Interviewer: The target is the bacterial teichuronic acid biosynthesis glycosyltransferase TuaG: MGDHDKSPDVSIITPVFNATPHLEETLNSVLAQSSPDWEHILIDDGSQDGSAAIIKRYAASDSRITLIRLEKNAGAAVARNAGIEAAKGRFIAFLDSDDLWLPEKLSAQVAFMESTGAALSYTGYEVMKEDGERTGEVSTAAASLSYRDMLRYNQIGCLTAMYDTRQVGKVYMPELRKRQDYALWLRILRQTGTARGLDQVLALYRQRSGSISRNKLDLIRYHWRLFREFEELSVARSAYYLAWNILGRLVKK

The starting nanobody, numbered sequentially along its chain, is: QWQLVESGGGLVQAGGSLRLSCTASGFTGIILGMGWYRQTAGNEREWVAWIFLRGGTNYADSVKGRFTISRDNAKNTVYLQMNSLKPEDTAVYYCAALGPQPGTNIAETYWGQGTPVTVSS

Structure prediction before any mutation:
Amino acid sequence: MGDHDKSPDVSIITPVFNATPHLEETLNSVLAQSSPDWEHILIDDGSQDGSAAIIKRYAASDSRITLIRLEKNAGAAVARNAGIEAAKGRFIAFLDSDDLWLPEKLSAQVAFMESTGAALSYTGYEVMKEDGERTGEVSTAAASLSYRDMLRYNQIGCLTAMYDTRQVGKVYMPELRKRQDYALWLRILRQTGTARGLDQVLALYRQRSGSISRNKLDLIRYHWRLFREFEELSVARSAYYLAWNILGRLVKK
Amino acid sequence: QWQLVESGGGLVQAGGSLRLSCTASGFTGIILGMGWYRQTAGNEREWVAWIFLRGGTNYADSVKGRFTISRDNAKNTVYLQMNSLKPEDTAVYYCAALGPQPGTNIAETYWGQGTPVTVSS
């Protein structure tokens, strides 16, 4: 008598595009989770390297692993939304194809959300170098974040986030080419008011040498679109929070 | 076998409208989403619009505000309402559906045969 269609606790969403240097490490970090009660949905957004072949091998040996193949690269938001659409789990979590989770991540975060009733949670993480060397540099998790706190700047690492579909339903990423994760957190927080932080290092964020220089004018444009088009804030409020985002970068330097 | 049948293409003057439809049949399992791509001669197929099972939509920047995708779940049919058409919208339009490959943990994109749209200047 086989296990019938029991829904997993957590659906893990991983967009994939030309991810072969690190993808197996990411897959292995999920397989190593102390909780067995998950599904891992990997969305290949038209990779031209061996990424899809890697995922097929893993999916053939573990039924909790699912590959969704998109053709003709439609972008990360469409890829993540396809994964959210397919998700059967109560909780939805996000993990990029080059980041890692520590073995207790899922069990600790699910228990935290169940005990607190949080609809959106996040954790601490440690920075690792591209080659996997842990740096000891930690980003801690504030105990709670309001919608207003998050309008000032994004304080939730995508690799640490988990949300409860029983409380908010499935929430999809808006059509925004950059900052889609930030847009999603804001959309959830409009419903819930707050998110809760589990101040425990449960994830490893991989630094990439090619990702450090972003066009600051592009980021300003995407924040403006986010505030005006998706959050529907007034011109005055949008300018206010944009100034906070800019000021936050200056202080942090 | 999966079958996607498009209709509604044709010749239209700039500024005009067309409505494309695509019906999916022969599938097993849940269609996660349906959408439209287009291809001009000598170029790669480009994404146009996408609609998920629960109604979420995404549009390419080039068509936002002019094209609307919608879905009739009872008929497994997706529609693309194309308004304010421009000559650069001339292409073969392909219906796409994202659904499971039977017997596997893989979902893939399945394609229709395409329907030509010509927008005259």

Designer: All structures and binding effects discussed here are computed, not measured.

Interviewer: The first step is E108D, in the binder's CDR3. Which binds more tightly, the variant or the starting sequence?

Designer: The variant, by prediction. The glutamate only rests against target R69, whereas aspartate forms a salt bridge with it. The charge is the same, so the shorter side chain probably places it better. Binder Y37 also gains a hydrogen bond to the backbone of target K72. This variant becomes the parent sequence.

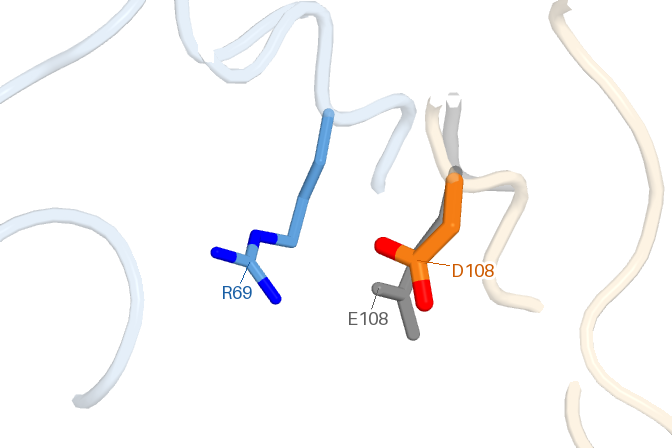
E108D beside target R69, with the old side chain gray, the new one orange and the target residue blue. Here and below, any dashes link polar atoms that lie close in one sampled model; only those that persist from model to model count as bonds in the text.

Interviewer: Is G56V, in CDR2, a favorable mutation?

Designer: Yes, it is predicted to be, and it is carried forward. Glycine has no lasting contact with the target, while valine lies against target Y172. The gain plausibly comes from giving that aromatic ring a side chain to meet.

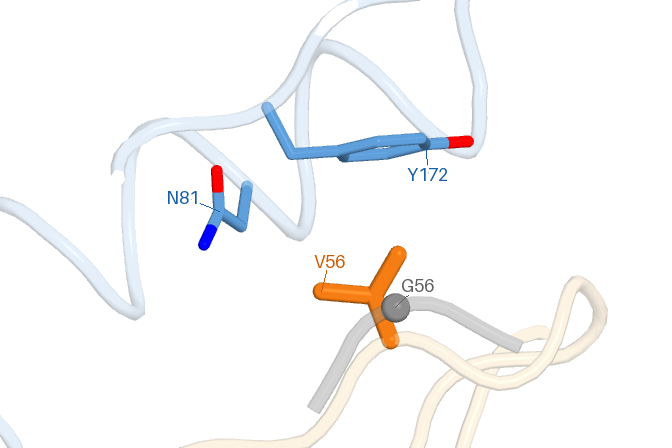
G56V with target N81 and Y172.

Interviewer: How does A107I, in CDR3, change engagement with the target?

Designer: It strengthens predicted engagement and joins the parent sequence. Both residues make backbone hydrogen bonds with target L67 and R69 and touch target I68, so the contacts alone don't explain the gain. Isoleucine may cover I68 more fully, and its branched beta carbon may favor the extended backbone that pairs with this target strand.

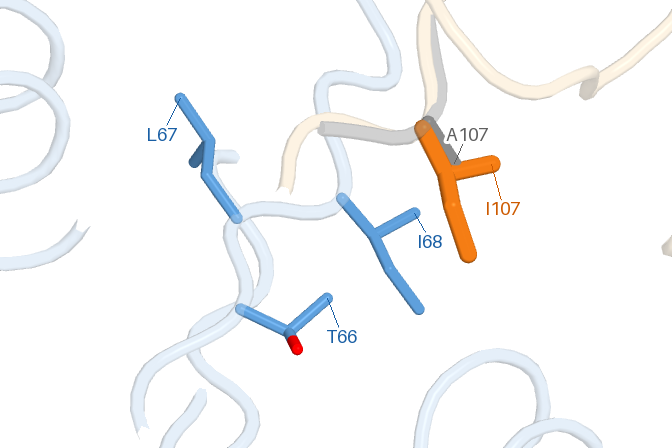
A107I with target T66, L67 and I68.

Interviewer: Compare R54S, in CDR2, with the parent sequence. Which binds more tightly?

Designer: Neither; they are predicted to be about equal, so arginine stays. Serine keeps the backbone hydrogen bond to target E85, adds side-chain bonds to target E85 and Y172, and removes a positive charge near target K170. It also gives up arginine's packing against E85 and K170, so gains and losses may cancel.

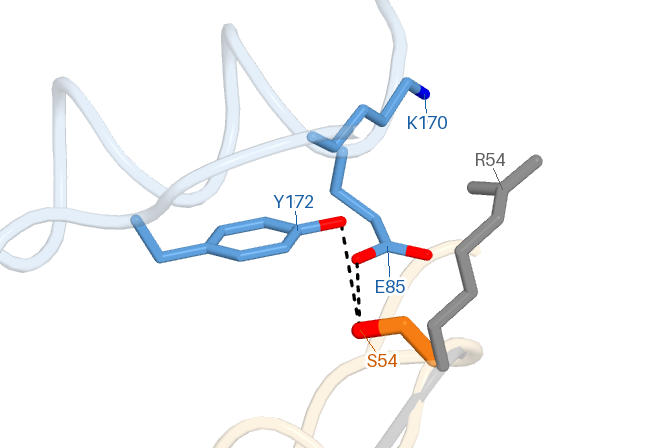
R54S with target E85, K170 and Y172.

Interviewer: Is T57V, also in CDR2, favorable for binding?

Designer: It is computed to be neutral and is not kept. Threonine and valine are similar in shape, and each only grazes target E175. The hydroxyl seems to matter little at this fringe of the interface.

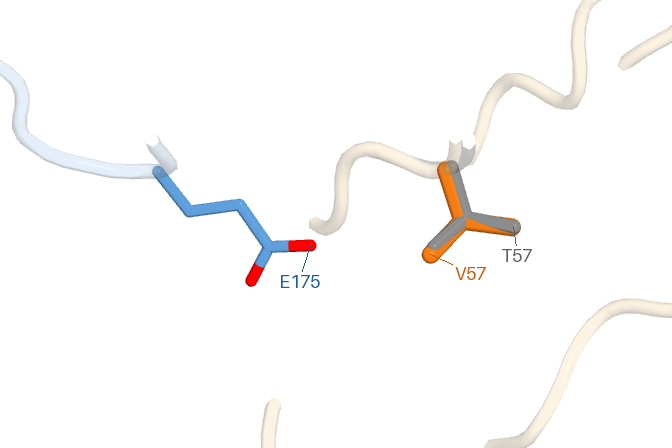
T57V with target E175.

Interviewer: What does I107Y do to engagement?

Designer: It weakens it in the prediction, so isoleucine stays. Tyrosine preserves the backbone pairing and touches target T66 as well as I68. Elsewhere, though, binder Y37 loses its hold on target K72, and binder Y59 its hydrogen bond to target E175. The large ring may alter how the rest of the binder sits.

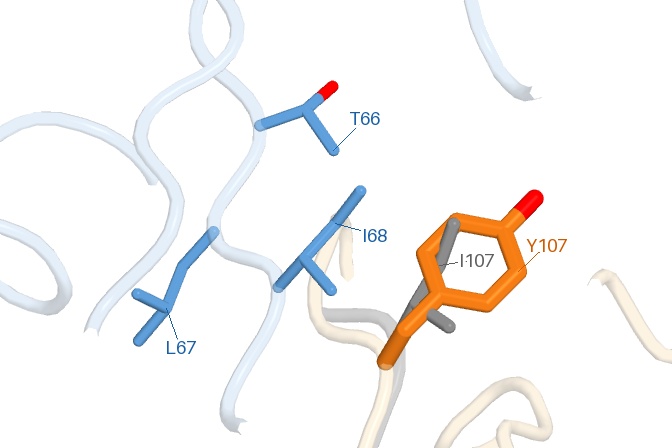
I107Y with target T66, L67 and I68.

Interviewer: Which holds the target more tightly, V56T or the parent sequence?

Designer: Their predicted binding is about the same, and valine remains. Threonine meets target Y172 just as valine does. This suggests that a small branched side chain is enough here, with or without a hydroxyl.

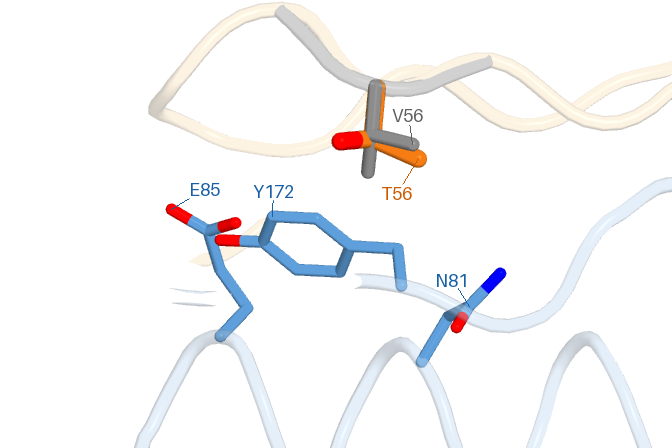
V56T with target N81, E85 and Y172.

Interviewer: Would you call F52N, in CDR2, favorable?

Designer: No, it is predicted to be strongly unfavorable and is dropped. Phenylalanine lies across N81, A82 and E85 on a target helix, whereas asparagine only skims E85. The binder shifts, and its Y37 and W47 lose contact with target K72 and A74, respectively. The broad ring probably seats CDR2 on the helix in a way a small amide cannot.

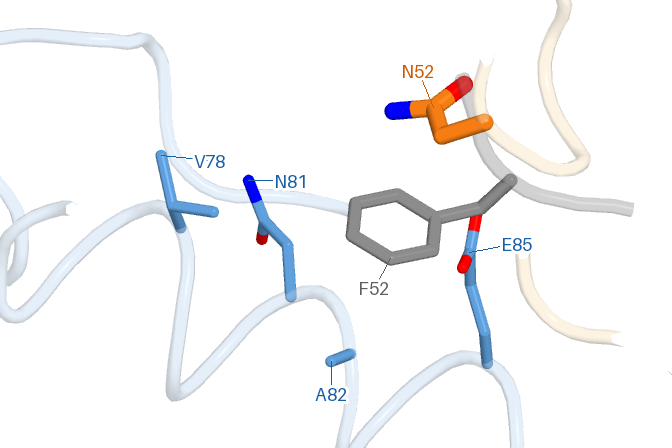
F52N with target V78, N81, A82 and E85.

Interviewer: How does Y59S, further along CDR2, affect engagement?

Designer: Modelled engagement is essentially unchanged, so tyrosine stays. Its backbone hydrogen bond to target E175 gives way to a faint contact with serine. Neither that bond nor the ring appears essential.

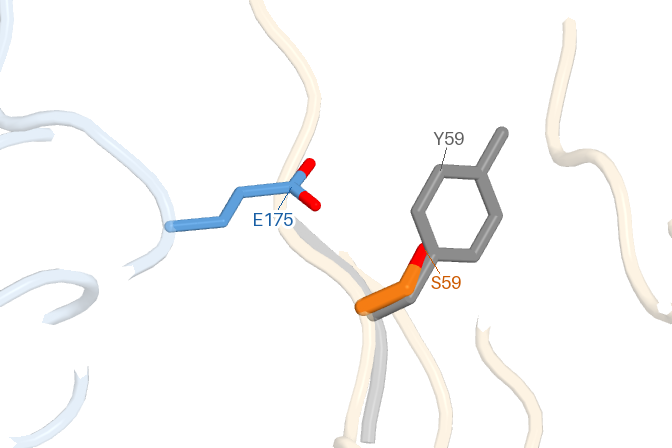
Y59S with target E175.

Interviewer: Set the neighboring mutation N58Y against the parent sequence. Which binds better?

Designer: The parent sequence is expected to, and it stands. Asparagine fits against target V78 and E175 and hydrogen-bonds to target N81. Tyrosine still bonds to N81, but trades the other contacts for target A77 and the backbone of target M173. Binder Y37 also lets go of target K72. The extra bulk may disturb the fit more than the new contacts repay.

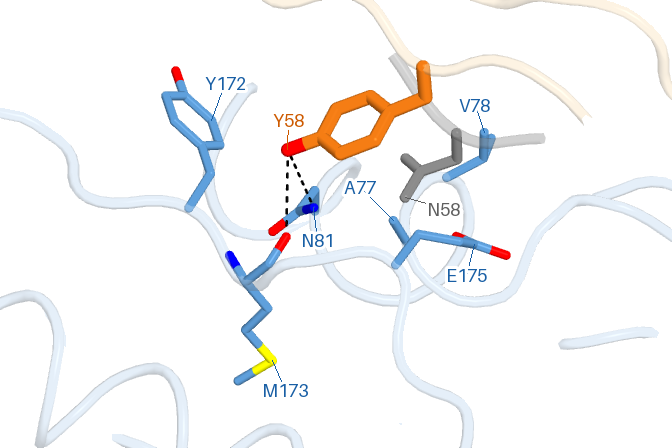
N58Y with target A77, V78, N81, Y172, M173 and E175.

Interviewer: Is I107L a favorable step?

Designer: No, the prediction is unfavorable, and isoleucine is retained. Leucine has the same backbone pairing and the same contact with target I68, so the local contacts offer no explanation, although binder Y37 again loses target K72. Isoleucine outranks alanine, tyrosine and leucine, and it alone is beta-branched, which fits the idea that this shape supports the strand pairing.

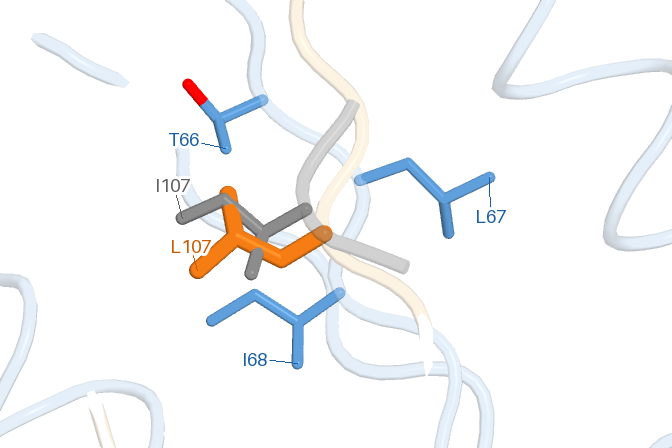
I107L with target T66, L67 and I68.

Interviewer: How would L98Q, in CDR3, change engagement?

Designer: It greatly weakens predicted engagement and is discarded. Leucine nestles against target I68 and L70, while glutamine only brushes those residues and target A82. A polar amide is probably a poor partner for this hydrophobic patch. The hydrogen bond from binder N58 to target N81 disappears too.

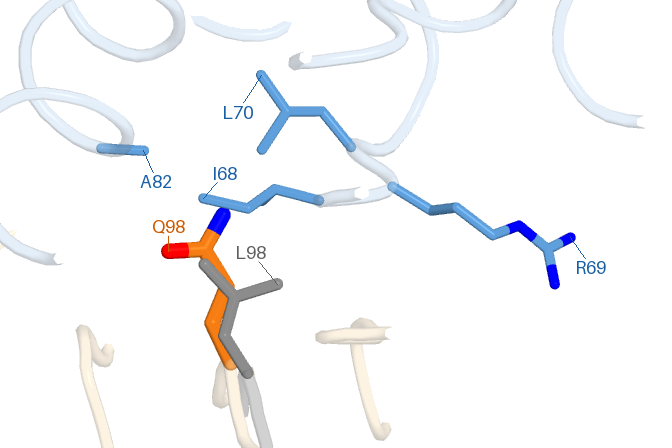
L98Q with target I68, R69, L70 and A82.

Interviewer: Between I106V, also in CDR3, and the parent sequence, which binds more tightly?

Designer: Neither, by prediction, so isoleucine stays. Valine keeps the contact with target L67 but no longer reaches target K56, which suggests that the longer reach adds little.

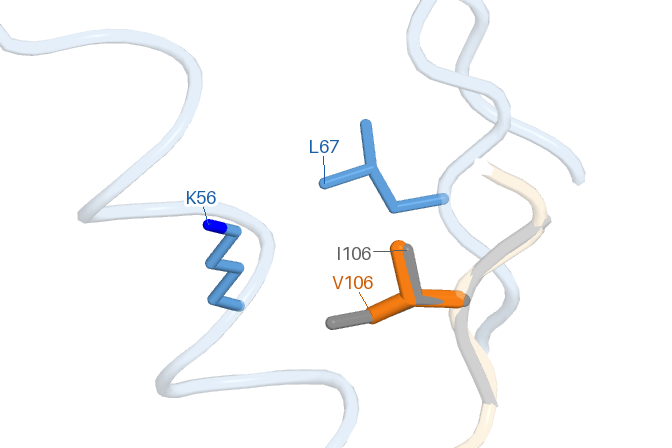
I106V with target K56 and L67.

Interviewer: Does W50R, in CDR2, favor binding?

Designer: No, it is computed to be highly unfavorable, and tryptophan is kept. The ring presses against target V78, which arginine hardly reaches. Binder W47 also loses target A74, and binder Y37 loses target K72. A flexible, charged side chain likely cannot replace a broad ring on this nonpolar surface.

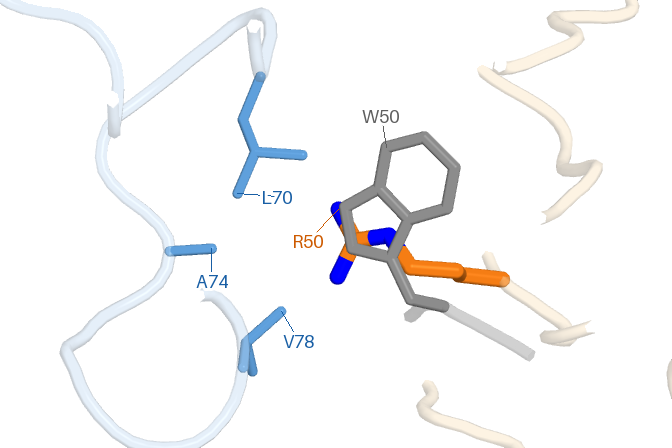
W50R with target L70, A74 and V78.

Interviewer: What effect does N105H, in CDR3, have on engagement?

Designer: It leaves predicted engagement about the same and is not adopted. Histidine exchanges asparagine's hydrogen bonds to the backbone of target A59 and I65 for contact with target S63. Both keep the backbone pairing with target L67, which may matter more than the side chain.

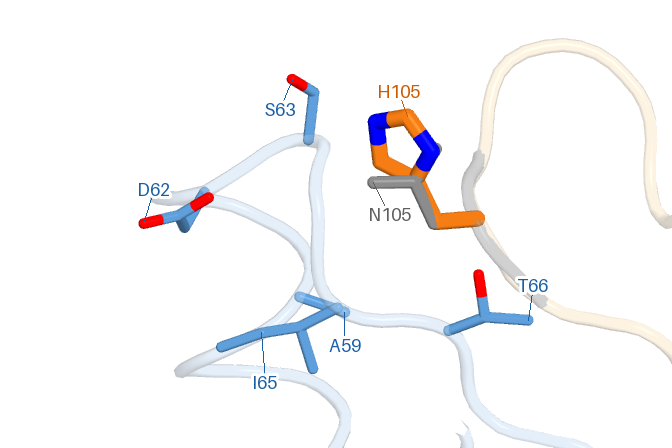
N105H with target A59, S63 and I65.

Interviewer: Which design is best overall?

Designer: G56V+A107I+E108D, which is predicted to bind far better than the start, with a confidently modelled interface. Its sequence is: QWQLVESGGGLVQAGGSLRLSCTASGFTGIILGMGWYRQTAGNEREWVAWIFLRGVTNYADSVKGRFTISRDNAKNTVYLQMNSLKPEDTAVYYCAALGPQPGTNIIDTYWGQGTPVTVSS

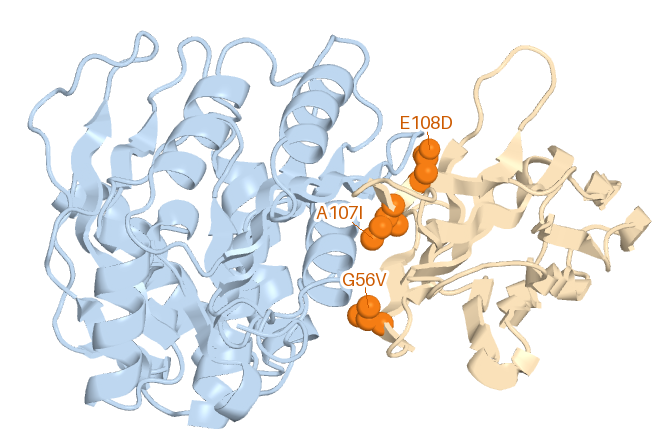
The whole final complex, with the target pale blue, the binder pale orange and the side chains of G56V+A107I+E108D as orange spheres.

Interviewer: What does this target want from a binder?

Designer: The predictions favor a hydrophobic center: binder W50 against target V78, binder F52 across the target helix at N81, A82 and E85, and binder L98 against target I68 and L70. The polar or charged replacements at these positions bring the largest predicted losses.

They also favor a CDR3 whose backbone pairs with target L67 and R69, with isoleucine at binder position 107 and aspartate at 108 to meet the charge of R69. In CDR2, a small branched residue at 56, valine or threonine, suits target Y172. Binder positions 54, 57, 59, 105 and 106 each tolerate the substitution tried, without a clear gain.

The predictions argue against tyrosine at binder position 58 and against tyrosine or leucine at 107. Every variant that fares worse also loses the contact between framework Y37 and target K72. That may be a symptom rather than a cause, but it suggests favoring side chains that fit locally while leaving the rest of the interface in place.